The target is phosphopantetheine adenylyltransferase from Mollicutes.

Target sequence: MKTAIYPGSFNPFHNGHLNILKKAILLFDKVYVVVSKNINKSLDPDLQSRVKNIKNLIRDFNNVEIIINENKLTTTIAKELNASFIIRGLRSQTDFEYEIKYYDGFKSLYPNIEVIYFISDYDKRSLSSTILREIEFYKK

Starting nanobody, numbered sequentially along the chain: QVQLQESGGGLVQPGGSLRLSCAASGDISSYDALGWYRQSPGKQRELVATILSGVGPLHVYSVKGRFTISRENAKNAWYLQMNSLKPEDTGVYYCHAYSKDRGHSWGQGTQVTVSS

The two are predicted to dock like this:
Amino acid sequence: MKTAIYPGSFNPFHNGHLNILKKAILLFDKVYVVVSKNINKSLDPDLQSRVKNIKNLIRDFNNVEIIINENKLTTTIAKELNASFIIRGLRSQTDFEYEIKYYDGFKSLYPNIEVIYFISDYDKRSLSSTILREIEFYKK
Amino acid sequence: QVQLQESGGGLVQPGGSLRLSCAASGDISSYDALGWYRQSPGKQRELVATILSGVGPLHVYSVKGRFTISRENAKNAWYLQMNSLKPEDTGVYYCHAYSKDRGHSWGQGTQVTVSS
């Protein structure tokens, strides 16, 4: 059984994230979407709203489950779920040097972990959680 | 776009300690990486330490055991505690923030000089 985690803050989870998740579910028997809780985010939507949004977007996937990560390392969550894979997305503007640092960090903490990188489809690469939050801010 | 301001640099003797601080103009909790780079005379800017969201701190080999990066989300700040300083640690230290959505943000730099 091949199990992967897809970690992120997902604030909000958007179609760019969904694009990556759809690719991952083709390869894995189970994918856990791991939503990081941020207890100091006075400007962000609440955690329950983020989780509800993700549930609506993944409704038709029978091999996807949401996990809330309150304050654990990504590799700790992977170990607890018996997941040997971490899913990461790459965009056309990605600073690949930092994704290599992430890979090195994950490997140093969990040597048997594998990291799978999916390249976003062209039409999804401009989506960003920061831009979406800014749009909500200017709406009042 | 967050603005970053370093403080805590200065002149110190070999074996001494300094603590660098980076203050951000806004919320830092959503960044993928918060870090410190340095530029020694005649060299390119290089990573010293970074905190990766979901992973924790990473330090380059030359500073491991001597430097410690840390963060305070409530203060929108992160720090570099530098112990057992050596002359080769001399340089301009830049705080740095990175996210996939926002790209790179840099401070203006603070001078650290380790000299007898």
């Amino acid at each position: 059984m091949k199990t992967a985690i897809y970690p992120g803050s997902f604030n909000p989870f958007h179609n760019g994230h969904l694009n990556i998740l759809k690719k991952a579910i083709l390869l894995f028997d189970k994918v856990y979407v791991v939503v990081s809780k941020n207890i100091n985010k006075s400007l962000d939507p609440d955690l329950q709203s983020r989780v509800k949004n993700i549930k609506n977007l993944i409704r038709d996937f029978n091999n996807v489950e949401i996990i809330i990560n309150e304050n654990k390392l990504t590799t700790t969550i992977a170990k607890e779920l018996n997941a040997s894979f971490i899913i990461r997305g790459l965009r056309s503007q990605t600073d690949f040097e930092y994704e290599i640092k992430y890979y090195d960090g994950f490997k140093s903490l969990y040597p048997n972990i594998e990291v799978i990188y999916f390249i976003s489809d062209y039409d999804k690469r401009s989506l960003s959680s920061t831009i979406l939050r800014e749009i909500e801010f200017y709406k009042k | 776009q967050v603005q970053l301001q370093e403080s805590g640099g200065g002149l110190v003797q070999p074996g001494g300690s300094l603590r660098l601080s980076c203050a951000a103009s806004g919320d830092i909790s959503s960044y993928d990486a918060l870090g410190w780079y340095r530029q020694s005379p005649g060299k390119q800017r290089e990573l010293v330490a970074t905190i990766l969201s979901g992973v924790g701190p990473l330090h380059v080999y030359s500073v491991k055991g001597r430097f410690t990066i840390s963060r305070e989300n409530a203060k929108n700040a992160w720090y570099l505690q530098m112990n057992s300083l050596k002359p080769e640690d001399t340089g301009v230290y830049y705080c740095h923030a990175y996210s996939k959505d926002r790209g790179h943000s840099w401070g203006q730099g603070t001078q650290v000089t380790v000299s007898s």

All structures and outcomes here are model predictions, not experimental results.

The first variant, p.Ser30Glu, is predicted to bind about as well as the starting design. Ser30 in CDR1 has no steady contact, whereas glutamate forms a salt bridge with target Arg133. Meanwhile, binder Asp101 loses a hydrogen bond to the backbone of target Thr130, possibly offsetting the gain. The starting design remains the current lead.

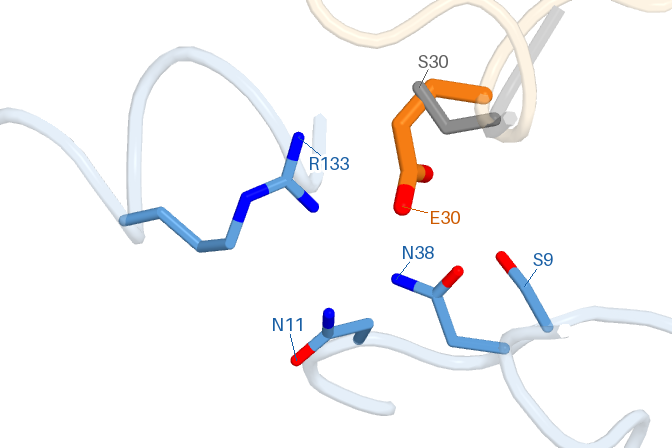
The p.Ser30Glu swap near target Asn38 and Arg133, with the old side chain gray, the new one orange and target residues blue. Only one of the repeated predictions is pictured each time, with dashes for its possible hydrogen bonds; the text goes by what most predictions agree on, which may be fewer bonds.

In our screen, p.Ser29Asn + p.Val55Ile is predicted to weaken binding. In the current lead, Ser29 in CDR1 hydrogen-bonds to target Asn38, and Val55 in CDR2 rests against target Tyr102, Gly105 and Phe106. The variant has no reliable pose. Either larger side chain might crowd its site, and neither is kept.

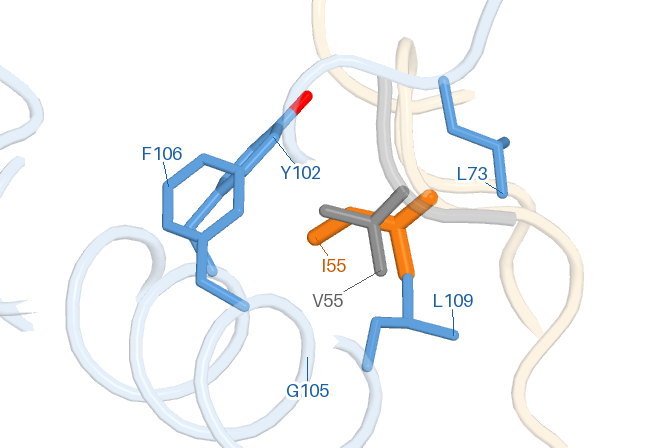
The p.Val55Ile swap beside target Tyr102, Gly105 and Phe106.

Summary for p.Ser30Trp + p.Lys100Arg: a predicted improvement. Tryptophan gives the idle position 30 a broad ring that lies against target Ser9, Asn11, Asn38 and Arg50. In CDR3, arginine preserves lysine's salt bridge to target Glu99 and hydrogen bond to the Gly89 backbone. It adds a salt bridge to target Asp95 and a hydrogen bond from its own backbone to Arg91, despite the like charges of Arg88 and Arg91 nearby. Either swap could account for the gain, and both enter the current lead.

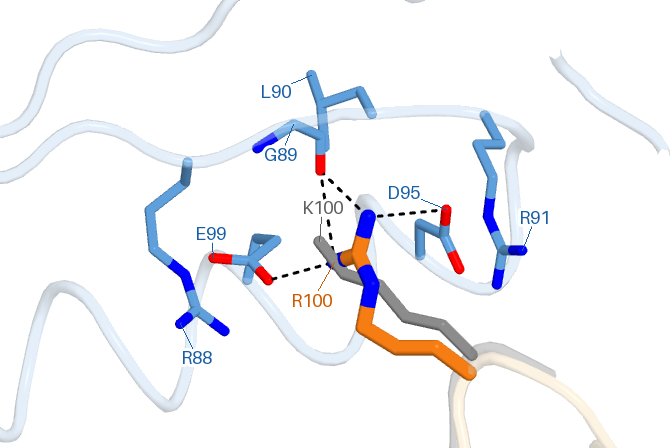
The p.Lys100Arg swap among target Arg88, Gly89, Arg91, Asp95 and Glu99.

For p.Leu52Val + p.Arg102Leu, we'd expect much weaker binding than the current lead's. Leu52 in CDR2 packs against target Lys101 and Tyr102, while Arg102 in CDR3 touches target Thr130 and pairs with Glu134. Valine shortens the first side chain and leucine removes the second's charge, so either could explain why the model cannot place this variant confidently. Both are dropped.

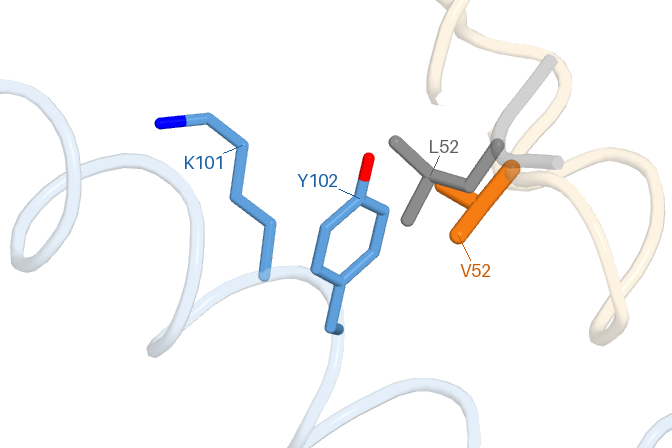
The p.Leu52Val swap next to target Lys101 and Tyr102.

All told, p.Ala33Lys + p.His96Tyr is predicted to bind far more weakly. Ala33 in CDR1 and His96 in CDR3 both sit against target Tyr98, with the histidine also hydrogen-bonding to it. No dependable pose emerges. Two larger side chains may overfill the space around that ring, though their effects cannot be separated. The current lead stands.

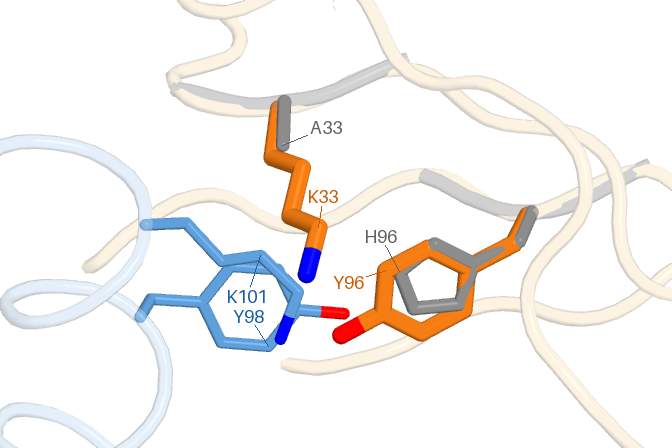
The p.Ala33Lys + p.His96Tyr swaps, overlaid on the earlier design's pose, near target Tyr98 and Lys101.

The screen predicts that p.Leu52Glu greatly weakens binding. Glutamate might seem a natural partner for target Lys101, but leucine's packing against that residue and Tyr102 gives way to an uncertain pose. The site probably favors a nonpolar side chain, since partly burying a carboxylate means stripping away its water. Leu52 stays.

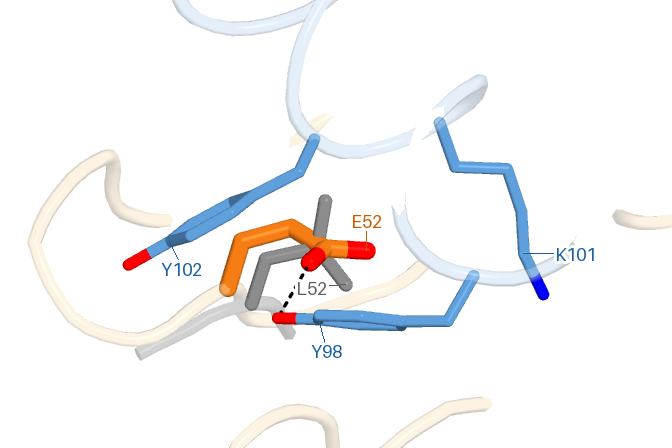
The p.Leu52Glu swap beside target Tyr98, Lys101 and Tyr102.

Summary for p.Ile28Leu + p.Val55Trp: a large predicted setback. Ile28 in CDR1 has no consistent contact, while Val55 lies against target Tyr102, Gly105 and Phe106. The variant finds no convincing pose and is discarded. As with isoleucine earlier, extra bulk at position 55 may fit poorly, although both variants also alter CDR1.

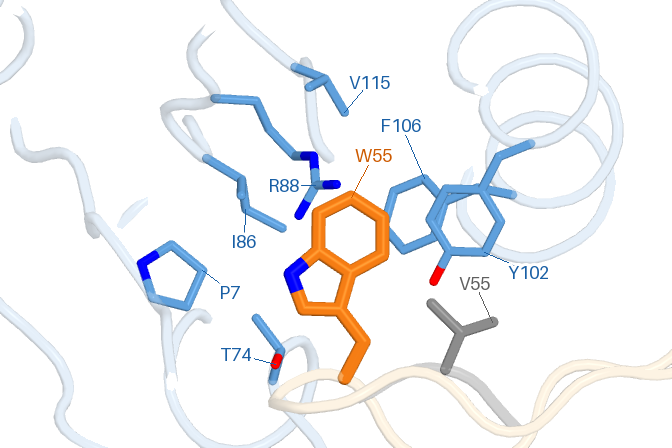
The p.Val55Trp swap with target Thr74, Arg88, Tyr102 and Phe106.

With p.Ser29Gly + p.Leu58Tyr, we'd expect stronger binding than the current lead's. Glycine gives up serine's hydrogen bond to target Asn38 and its packing against Asn40, only grazing Asn38 and Ile39, but binder Asp27 now bonds to Asn38. In CDR2, Leu58 just brushes target Lys101 and Gly105, and tyrosine makes no steady contact here. Binder Asp101 also loses its bond to the target Ser129 backbone. These contacts do not readily explain the gain, though glycine's flexibility may help CDR1 settle. Both swaps are carried forward.

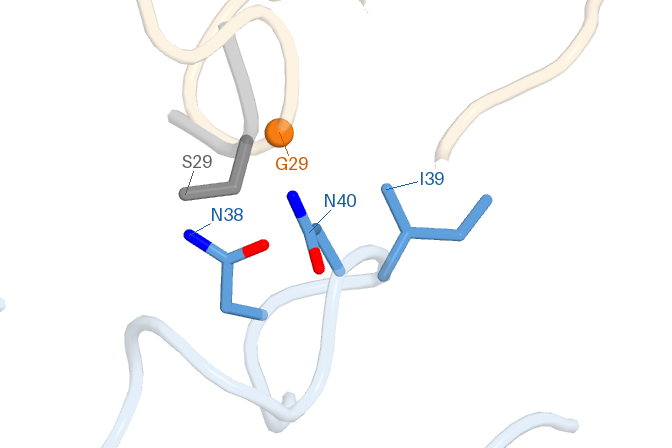
The p.Ser29Gly swap alongside target Asn38, Ile39 and Asn40.

Overall, p.His96Phe is predicted to bind more strongly. Phenylalanine keeps histidine's packing against target Tyr98 but cannot hydrogen-bond to it. Binder Tyr37 also loses its bond to that tyrosine, while binder His104 gains one and leaves target Thr94. Binder Asp101 recovers its bond to target Ser129. A nonpolar ring seems to suit position 96, perhaps because a neighbor can supply the polar partner. This variant becomes the current lead.

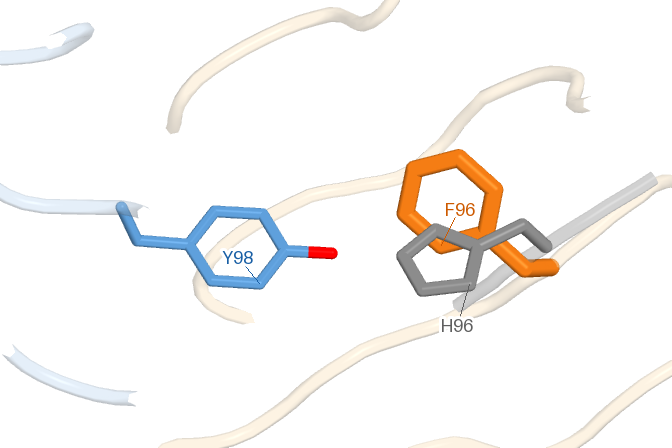
The p.His96Phe swap against target Tyr98.

In the screen, p.Gly29Ser + p.Arg100Lys is predicted to weaken binding sharply. The swaps replace a glycine lightly touching target Asn38 and Ile39 and an arginine bridging target Asp95 and Glu99, and no trustworthy pose results. Both restore starting residues, which suggests that a residue's value depends on the rest of the design. Neither is kept.

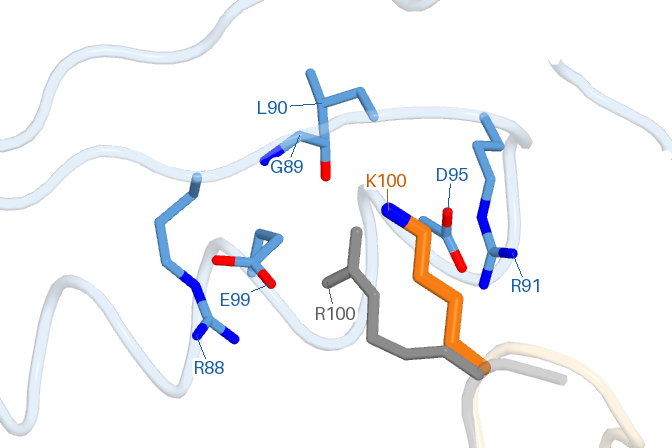
The p.Arg100Lys swap, overlaid on the earlier design's pose, near target Arg91, Asp95 and Glu99.

Summary for p.Arg100Gln: a major predicted setback. Glutamine retains the hydrogen bond to the target Gly89 backbone but loses both salt bridges and the bond to Arg91. Binder Asp27 and Trp30 shed contacts too, and binder Asp101 trades its bond to target Ser129 for one to His14. Pairing with target Asp95 and Glu99 apparently outweighs repulsion from the nearby arginines, so Arg100 stays.

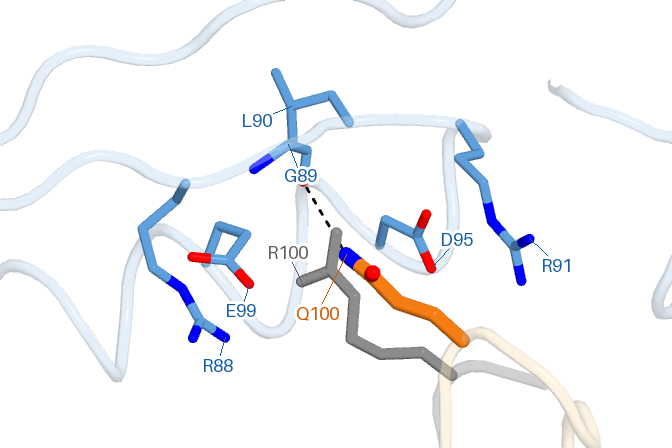
The p.Arg100Gln swap among target Gly89, Arg91, Asp95 and Glu99.

For p.Asp32Trp + p.Asp101Asn, expected binding falls far below the current lead's. Asp32 in CDR1 hydrogen-bonds through its backbone to target Tyr102. Asp101 in CDR3 forms a salt bridge with target Arg91 and accepts hydrogen bonds from the Ser129 and Thr130 backbone, work well suited to a carboxylate. The variant's pose is unresolved, and either the lost charges or tryptophan's bulk could be responsible. Both aspartates remain.

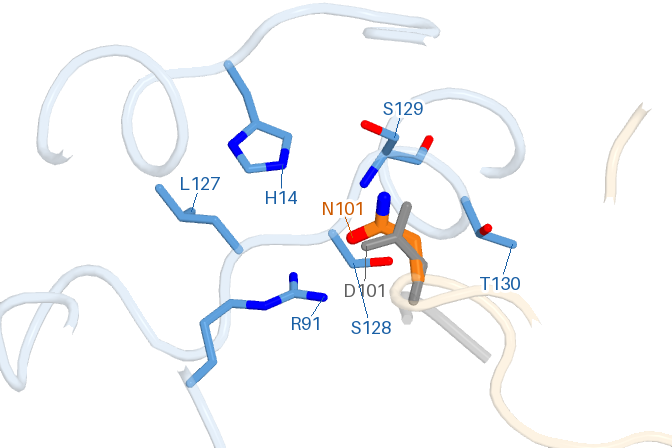
The p.Asp101Asn swap, overlaid on the earlier design's pose, near target Arg91, Ser129 and Thr130.

Taken together, p.Asp32Thr + p.Arg100Ile is predicted to bind much more weakly. Threonine preserves the backbone bond to target Tyr102, but isoleucine merely rests against target Arg91 and Asp95, without arginine's polar links. The pose shifts, and binder Trp30, Asp101 and Arg102 each lose a contact. The glutamine result makes position 100 the likelier cause. The current lead is unchanged.

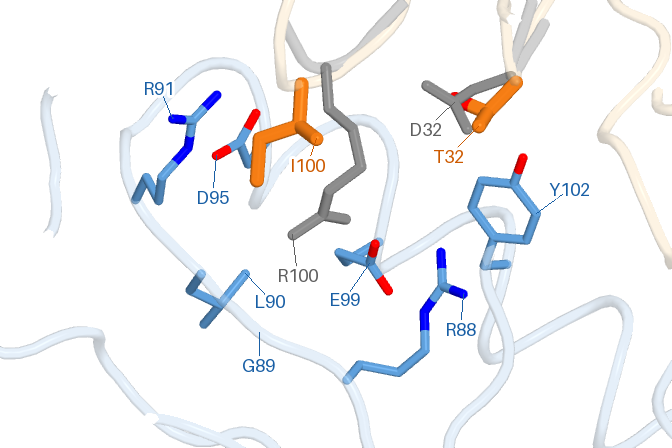
The p.Asp32Thr + p.Arg100Ile swaps with target Arg91, Asp95, Glu99 and Tyr102.

Our screen predicts a steep drop in binding for p.Gly29Ser + p.Trp30Ser. Beside the lightly touching Gly29, Trp30 spans target Ser9, Asn11, Asn38, Asp44 and Arg50, more surface than serine could cover. The variant cannot be placed reliably and is set aside. Losing the ring is a plausible cause, but Ser29 also appeared in the unfavorable lysine variant and may contribute.

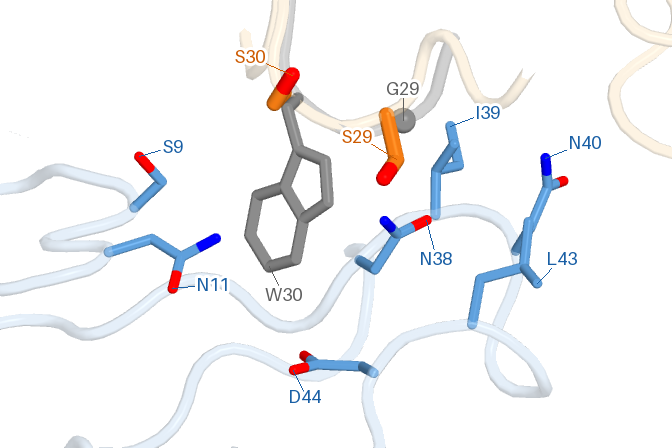
The p.Gly29Ser + p.Trp30Ser swaps, overlaid on the earlier design's pose, near target Ser9, Asn11, Asn38 and Asp44.

Summary for p.Tyr58Asp + p.Arg102Thr: a predicted setback. In the current lead Tyr58 packs against target Lys101, which aspartate hardly reaches. Threonine loses arginine's contact with target Thr130 and its salt bridge to Glu134. CDR1 contacts also rearrange, with gains at target Ser36 and Asn40 and losses at Asn11, Asn38 and Leu43. Both shorter side chains probably lack reach, and neither is adopted.

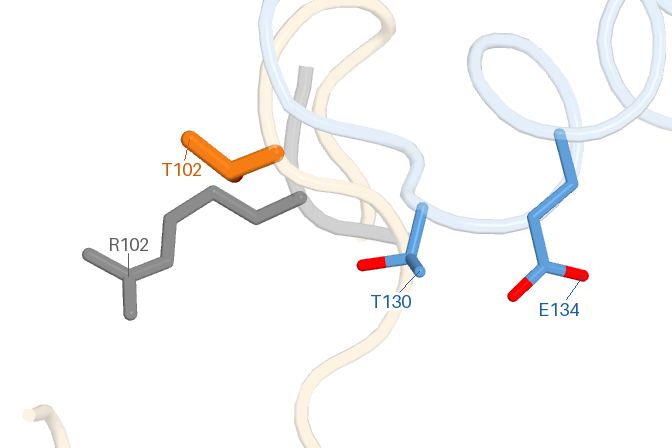
The p.Arg102Thr swap beside target Thr130 and Glu134.

The best design overall carries p.Ser29Gly + p.Ser30Trp + p.Leu58Tyr + p.His96Phe + p.Lys100Arg. It is predicted to bind far better than the start, with moderate confidence in the interface.

Final sequence: QVQLQESGGGLVQPGGSLRLSCAASGDIGWYDALGWYRQSPGKQRELVATILSGVGPYHVYSVKGRFTISRENAKNAWYLQMNSLKPEDTGVYYCFAYSRDRGHSWGQGTQVTVSS

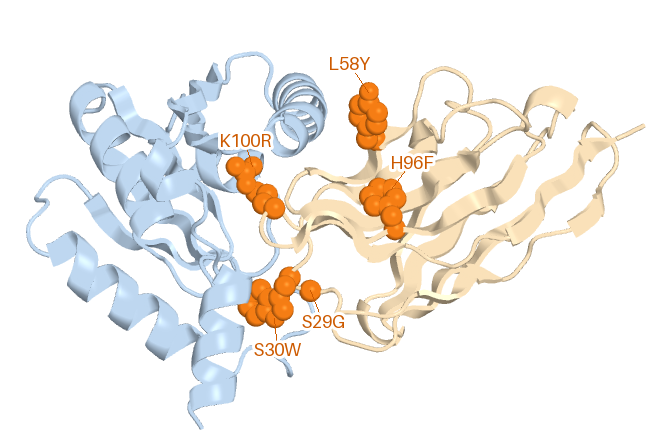
The whole final complex, with the target pale blue, the binder pale orange and side chains that differ from the start as orange spheres.

Against this target, the predictions favor arginine at binder position 100 to bridge target Asp95 and Glu99, phenylalanine at 96 against target Tyr98, and nonpolar leucine at 52 against target Lys101 and Tyr102. Single swaps support each of these choices.

Paired swaps suggest, less firmly, a broad aromatic at 30 with glycine at 29, compact residues at 33 and 55, and tyrosine at 58. They also favor aspartate at 101 for target Arg91 and the Ser129–Thr130 backbone, and arginine at 102 for target Glu134. The models argue against a neutral residue at 100, a negative charge at 52 and, tentatively, extra bulk at 33 or 55. Adding a salt bridge, as glutamate does at 30, need not improve predicted binding.